# Side-chain swaps in a minibinder against haloacid dehalogenase

The target is a haloacid dehalogenase from the Terrabacteria group.

Target sequence: MDLEKIRTIIEKDFSAKNKVREKGLIHSRKTIQLSGNAIRSIHRGEQEKAKKMIAEAREELSQASAELKDHRDIYFAGFMQNAEKEYVEAEATLALITGKPLPEPDSLEVGYAQYLNGLGEAVGELRRHILDLIRHDELEKGDKLLDLADDIFYLMASFDYPDAITYSLRRTQDITRSIMEKTRGDLTTAIRQKSLQKSINELQEKL

Starting binder sequence: GYYPDLKVVVLGLMAEQPANRAAFLEHVARMAGKNETDDSIRMAREQEAIFQDQKRQLERLKREIDRKIAEEEAAAS

The two are predicted to dock like this:
Amino acid sequence: MDLEKIRTIIEKDFSAKNKVREKGLIHSRKTIQLSGNAIRSIHRGEQEKAKKMIAEAREELSQASAELKDHRDIYFAGFMQNAEKEYVEAEATLALITGKPLPEPDSLEVGYAQYLNGLGEAVGELRRHILDLIRHDELEKGDKLLDLADDIFYLMASFDYPDAITYSLRRTQDITRSIMEKTRGDLTTAIRQKSLQKSINELQEKL
Amino acid sequence: GYYPDLKVVVLGLMAEQPANRAAFLEHVARMAGKNETDDSIRMAREQEAIFQDQKRQLERLKREIDRKIAEEEAAAS
Repeated sequence: MDLEKIRTIIEKDFSAKNKVREKGLIHSRKTIQLSGNAIRSIHRGEQEKAKKMIAEAREELSQASAELKDHRDIYFAGFMQNAEKEYVEAEATLALITGKPLPEPDSLEVGYAQYLNGLGEAVGELRRHILDLIRHDELEKGDKLLDLADDIFYLMASFDYPDAITYSLRRTQDITRSIMEKTRGDLTTAIRQKSLQKSINELQEKL
Repeated sequence: GYYPDLKVVVLGLMAEQPANRAAFLEHVARMAGKNETDDSIRMAREQEAIFQDQKRQLERLKREIDRKIAEEEAAAS
């Protein structure tokens, strides 16, 4: 029966692909979980814990890439792109908040579109940190971080290519612009309130 | 005189502060209605509280200056 031989050939291929896909999914999900946990640790001031989780996320991402190196159709199915983006977000958030240079995309071994989209999402995490700086009257530090966010925005805005190439970078850019506008407003209000308080204190002293 | 000049400064600062109240309340409403994070809502509320406290401080300064002007006028008669 030619159909039974055909079935056996196809079943062998599908079974092998499914095994590789399941391994890639396990490592990708761990990458995302570790990256998210690292970001939460950064916001708690637990920088060494965050560095460890990011290193573990990098190892899990590398393992997913190795499992899928001969199965590019499965690699580009979407789950690897999401994992790469979340990993970049964690790396970028740590670097920006600790005042370190952003890692280059080739050193992270991620796609360029995932790198750019990950940087954009890190700006959302910068807003949370800047709001904390405002609450602690560290307005100069907040202003410097917002300048870094401006630089990220202009980098993203410099690319005008179809969504198929950029993985919808335009949407990430629009969200980043909205976040930056809100954050600039909050910082400007805080600066004005600090200046007014100084004037009030000086008038009180003159009485 | 001294206290009338201080009063002009205080009245100027009071005028600047109220000009943004309606815009600030609209900002808070937009943040609450757009699935904003707890951090964004907290920041808006904290800045509103600071605005109201600064308003009260300016009102107290104005009343104290008015008392000083009245004392000077009474001493001059």

All structures and outcomes below come from computational prediction, and binding has not been measured.

## 1. Asn20Trp, Asp39Glu and Ser40Ile

Our calculations indicate that Asn20Trp, Asp39Glu and Ser40Ile together strongly disfavor complex formation. In the parent, binder Asp39 forms a salt bridge with target Arg128, Ser40 hydrogen-bonds to target Arg127, and Asn20 grazes target Arg192. The variant has no reliable placement on the target. Losing the serine hydroxyl may contribute, but the three effects cannot be separated.

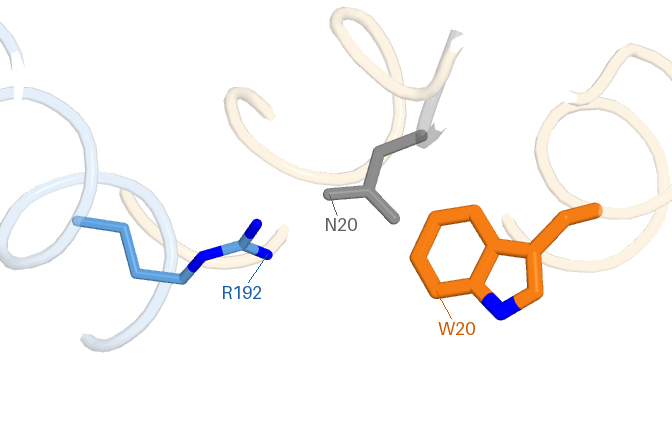
Asn20Trp near target Arg192, overlaid on the parent's pose, with the old side chain gray, the new one orange and target residues blue. Dashes in these pictures mark polar contacts in a single prediction; the description keeps to bonds found in a majority of the models.

## 2. Glu16Arg

Once Glu16Arg is made, the predicted interaction is severely undermined. Glu16, in the binder's first helix, has no persistent target contact, yet the variant cannot be positioned with confidence. The contacts do not explain the cost of this charge reversal.

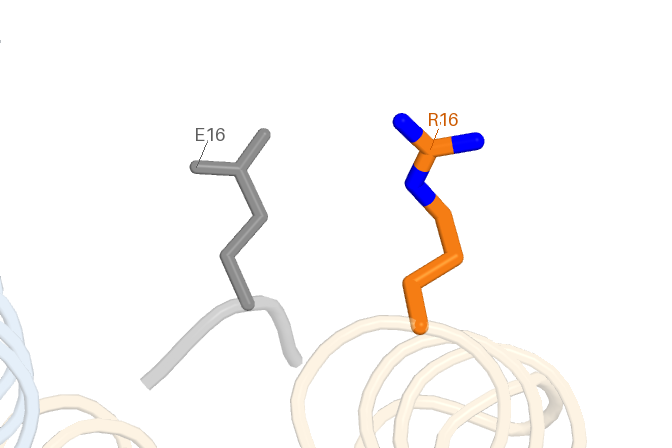
Glu16Arg overlaid on the parent's pose, with no target residue close enough to draw.

## 3. Tyr2Phe, Asp39Pro and Leu61Arg

The binder is modified through Tyr2Phe, Asp39Pro and Leu61Arg, and its predicted affinity falls sharply. In the parent, Tyr2 hydrogen-bonds to the backbone of target Lys206, Asp39 pairs with target Arg128, and Leu61 rests against target Gln204. No dependable complex emerges. Proline removes a salt bridge and arginine brings charge near target leucines, so either could be responsible.

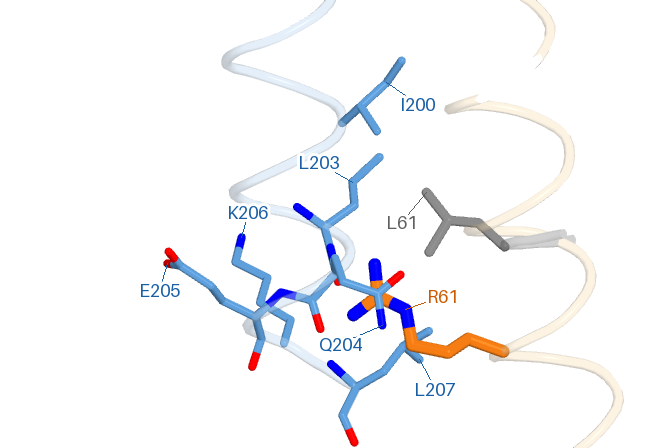
Leu61Arg overlaid on the parent's pose, near target Ile200, Leu203, Gln204 and Leu207.

## 4. Glu73Ala

Predicted binding after Glu73Ala is better than that of the parent. Neither side chain makes a lasting target contact from this site late in the binder's second helix, so the contacts leave the gain unexplained. The swap is carried forward.

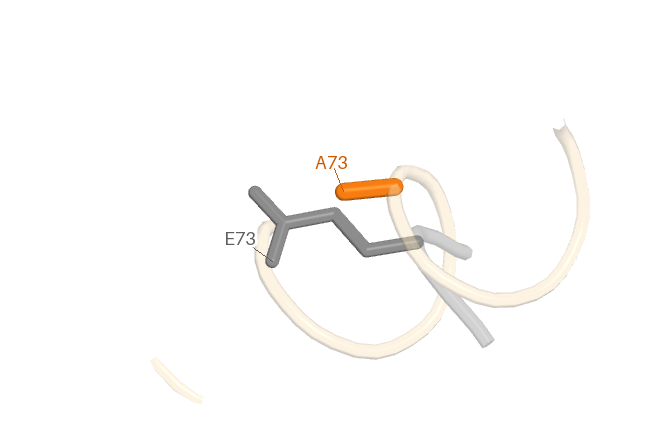
Glu73Ala, with no target residue within drawing range.

## 5. Glu64Phe

When Glu64Phe is introduced into the parent, modelled binding is greatly weakened. Binder Glu64, in the second helix, lies against target Leu207. A phenyl ring might seem a suitable partner for leucine, but the variant has no trustworthy docked arrangement. The ring may be too bulky here.

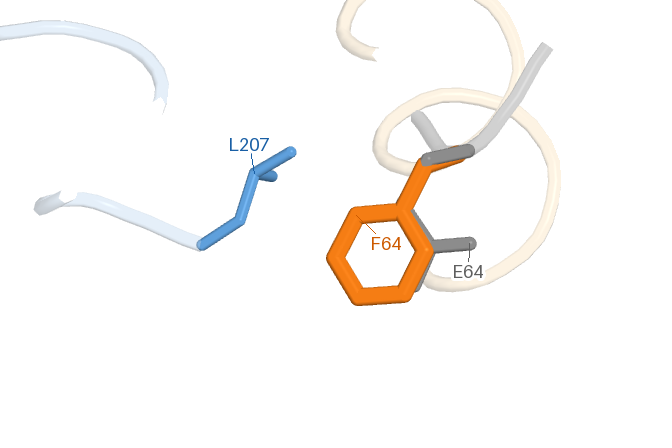
Glu64Phe overlaid on the parent's pose, beside target Leu207.

## 6. Tyr2Phe, Ser40Thr and Met43Ile

Our calculations indicate that Tyr2Phe, Ser40Thr and Met43Ile together favor complex formation. Binder Phe2 gives up the hydrogen bond to target Lys206, while Thr40 preserves the one to target Arg127. Ile43 retains methionine's contacts with target Leu131 and Asp186 but not those with Ile134 and Arg135. A less flexible hydrophobic side chain may suit this site, although no swap is isolated. All three are kept.

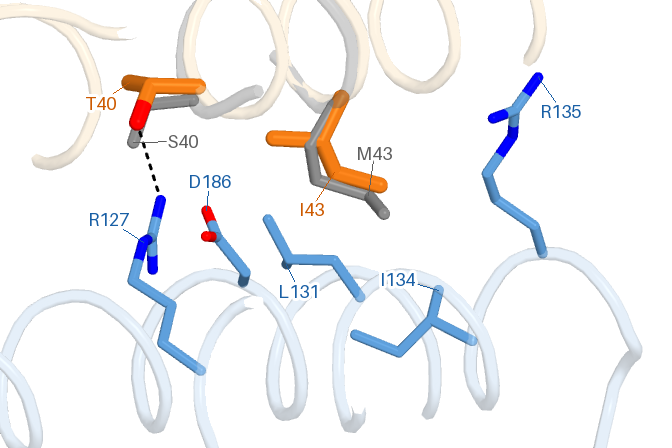
Met43Ile and Ser40Thr with target Arg127, Leu131, Ile134, Arg135 and Asp186.

## 7. Gln17Tyr

Once Gln17Tyr is made, the computed interaction is strengthened. Both side chains reach target Leu196 from the first helix, but the ring plausibly offers it a broader nonpolar face. Binder Leu13 also gains contact with target Ile200, and binder Ile65 with target Leu203. This variant becomes the parent.

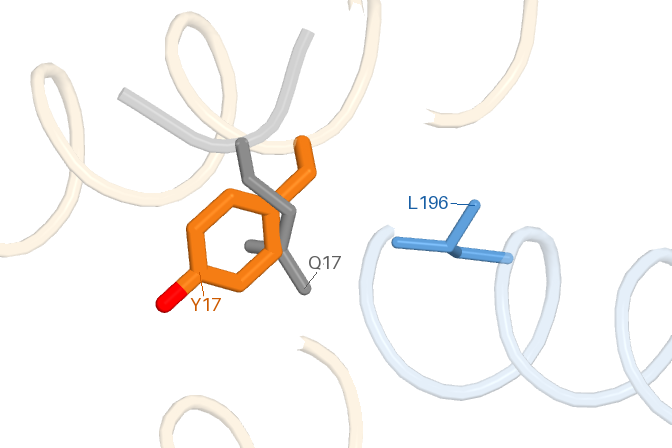
Gln17Tyr beside target Leu196.

## 8. Ile50Ser

The binder is modified through Ile50Ser, and its expected affinity falls. Ile50, in the second helix, sits against target Gln193, which serine scarcely reaches. Even this polar target residue appears to benefit from a sizeable nonpolar neighbor. Ile50 stays.

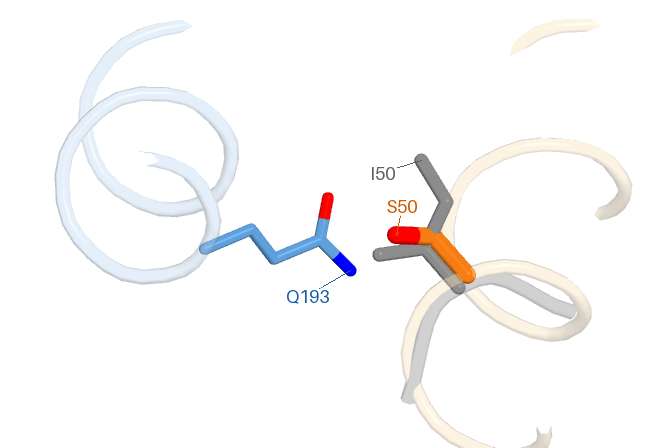
Ile50Ser beside target Gln193.

## 9. Met31Phe

Predicted binding after Met31Phe is on par with that of the parent. Met31, in the first helix, touches target Lys182, and phenylalanine reaches Glu181 as well. Meanwhile, binder Asp39 loses its contact with target Leu131. The gain and loss may cancel, and the swap is not kept.

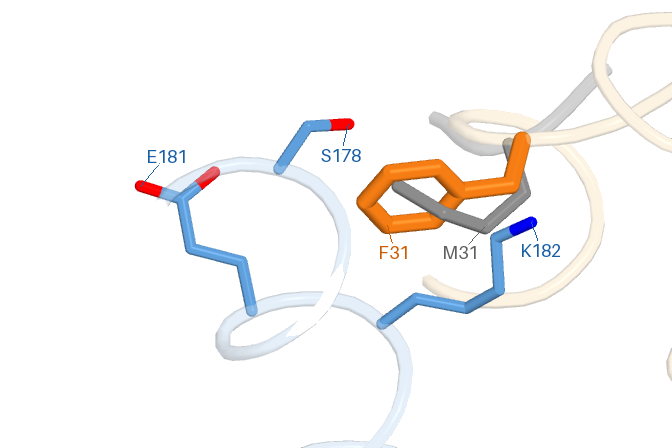
Met31Phe with target Ser178, Glu181 and Lys182.

## 10. Arg42Tyr, Gln54Met and Leu61Phe

When Arg42Tyr, Gln54Met and Leu61Phe are introduced into the parent's second helix, modelled binding is weakened. Tyr42 lies against target Arg135 and removes a close pairing of positive charges. Met54 contacts target Gln193, Leu196, Gln197 and Ile200, but lacks glutamine's hydrogen bonds to Gln197 and the Gln193 backbone. Phe61 adds target Ile200 and Leu207 to the leucine's partners, Leu203 and Gln204.

Contacts also shift along the first helix: binder Tyr3 and Leu13 lose target Leu207 and Leu196, respectively, while binder Asn20 and His27 make new contacts. Added bulk may displace that helix. The parent is retained.

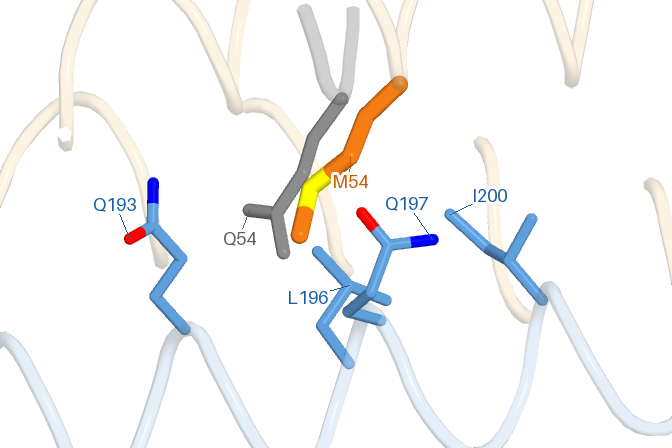
Gln54Met with target Gln193, Leu196, Gln197 and Ile200.

## 11. Thr40Asp

Our calculations indicate that Thr40Asp favors complex formation. Threonine, early in the second helix, hydrogen-bonds to target Arg127, whereas aspartate forms salt bridges with both Arg127 and Lys182 of the target. One carboxylate serving two basic residues probably accounts for the gain. Binder Arg42 also settles against target Arg135. Asp40 is carried forward.

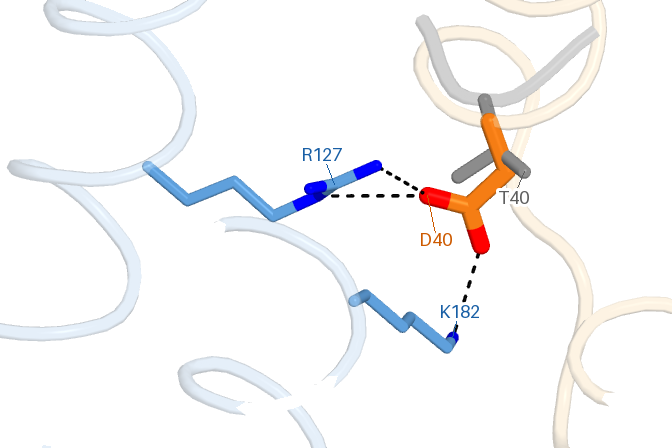
Thr40Asp with target Arg127 and Lys182.

## 12. Asn35Trp, Arg42Tyr and Glu46Ala

Once Asn35Trp, Arg42Tyr and Glu46Ala are made, the predicted interaction is undermined. Asn35, in the binder's loop, brushes target Lys182, and tryptophan finds no steady partner. Tyr42 keeps contact with target Arg135, but Ala46 forfeits glutamate's salt bridge and packing with that arginine. This loss is a plausible cause, though it is not tested alone. None of the swaps is kept.

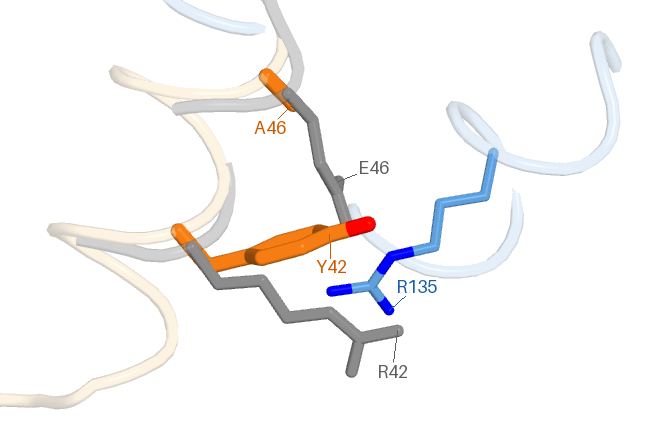
Arg42Tyr and Glu46Ala beside target Arg135.

## 13. Asp39Lys, Glu46Arg and Gln47Val

The binder is modified through Asp39Lys, Glu46Arg and Gln47Val, and its computed affinity falls steeply. In the parent, Asp39 touches target Leu131 and Glu46 pairs with target Arg135. Binder Gln47 hydrogen-bonds to the backbone of target Asp186 and lies against Thr189 and Gln193. The variant yields no convincing complex, perhaps because it brings two positive charges toward an arginine-rich surface while removing the glutamine amide.

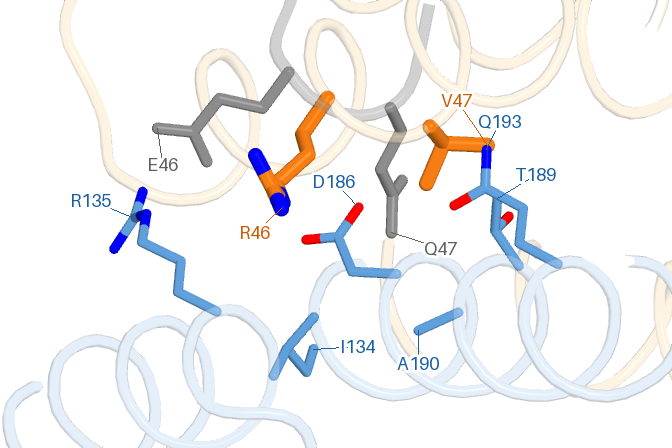
Gln47Val and Glu46Arg overlaid on the parent's pose, near target Arg135, Asp186, Thr189 and Gln193.

## 14. Arg42Glu

Expected binding after Arg42Glu is about level with that of the parent. The swap removes a like charge beside target Arg135, but glutamate only skims that residue and forms no salt bridge. Binder His27 also loses its hydrogen bond to the backbone of target Asp186. These losses may offset any relief of repulsion, and Arg42 stays.

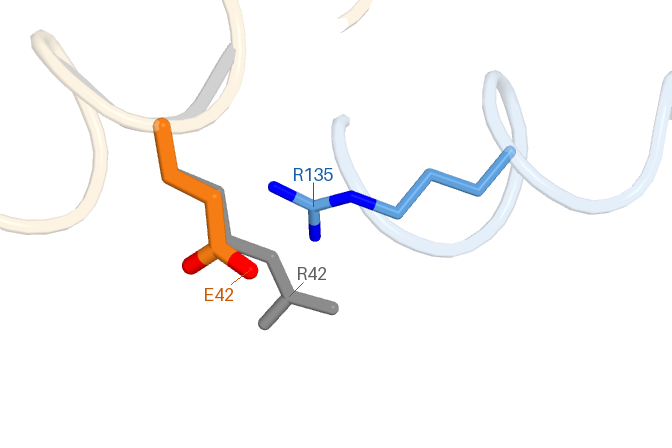
Arg42Glu beside target Arg135.

## 15. Gln54Met

When Gln54Met alone is introduced into the parent, predicted binding is left essentially unchanged. Methionine again trades hydrogen bonds for packing against the same target residues, and binder Asn20 loses contact with target Arg192. Packing seems able to compensate here, which suggests that the decline in variant 10 involves its other swaps. Gln54 is retained.

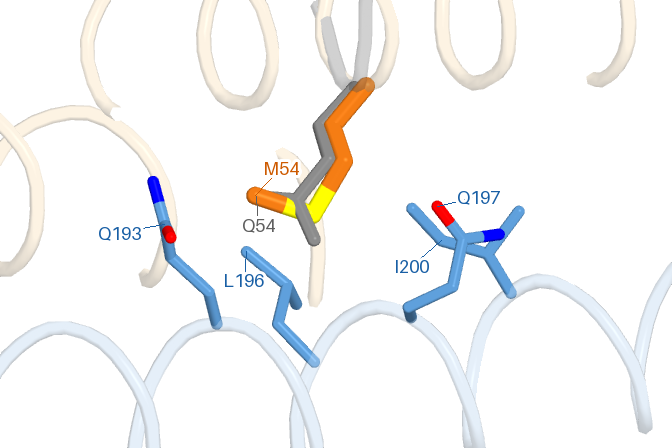
Gln54Met as a single swap, with target Gln193, Leu196, Gln197 and Ile200.

## 16. Asp39Phe

Our calculations indicate that Asp39Phe disfavors complex formation. The ring touches target Arg128 as well as Leu131, but binder Asp40 and Arg42 lose their packing against target Lys182 and Arg135, respectively. A hydrogen bond from binder His27 also moves from the backbone of target Asp186 to that of Lys182. Extra bulk, or one fewer acid beside this basic patch, may explain the decline. The swap is dropped.

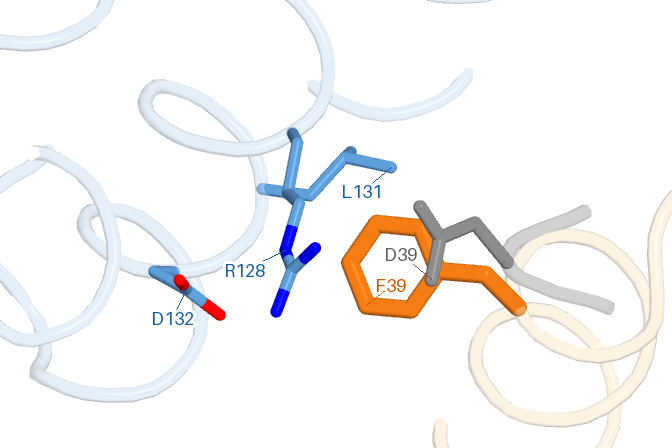
Asp39Phe with target Arg128, Leu131 and Asp132.

## Final design and target preferences

The best design is variant 11, which carries Tyr2Phe, Gln17Tyr, Ser40Asp, Met43Ile and Glu73Ala and is predicted to bind far better than the start.

Final binder sequence: GFYPDLKVVVLGLMAEYPANRAAFLEHVARMAGKNETDDDIRIAREQEAIFQDQKRQLERLKREIDRKIAEEAAAAS

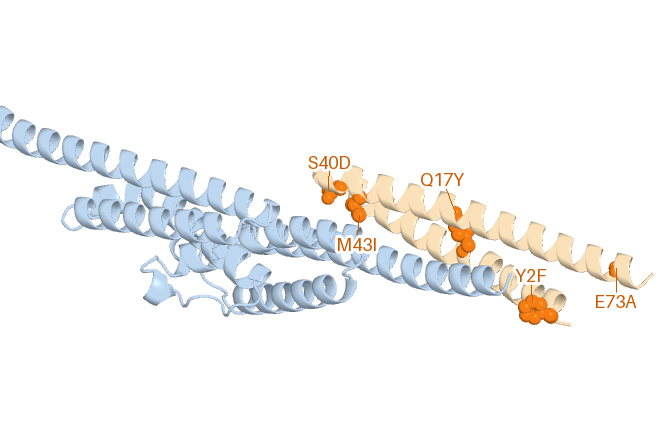
The final complex, with the target pale blue, the binder pale orange and side chains that differ from the start as orange spheres.

The predictions favor acidic residues facing the target's basic patch, with binder Asp40 bridging target Arg127 and Lys182 and binder Glu46 pairing with target Arg135. Nearby, binder Ile43 covers target Leu131, while binder His27 and Gln47 hydrogen-bond to target Asp186.

Along target Leu196, Ile200, Leu203 and Leu207, the predictions favor nonpolar packing, including an aromatic ring at binder position 17. Binder Leu6, Leu13, Leu58, Leu61 and Ile65 line this strip, although none is tested alone. Position 50 prefers isoleucine to serine, and position 54 accepts glutamine or methionine.

The models argue against arginine at binder position 16, phenylalanine at 39 or 64, and combinations that remove the acid at 46. Extra contacts from larger side chains bring no predicted gain where neighboring contacts are lost in exchange.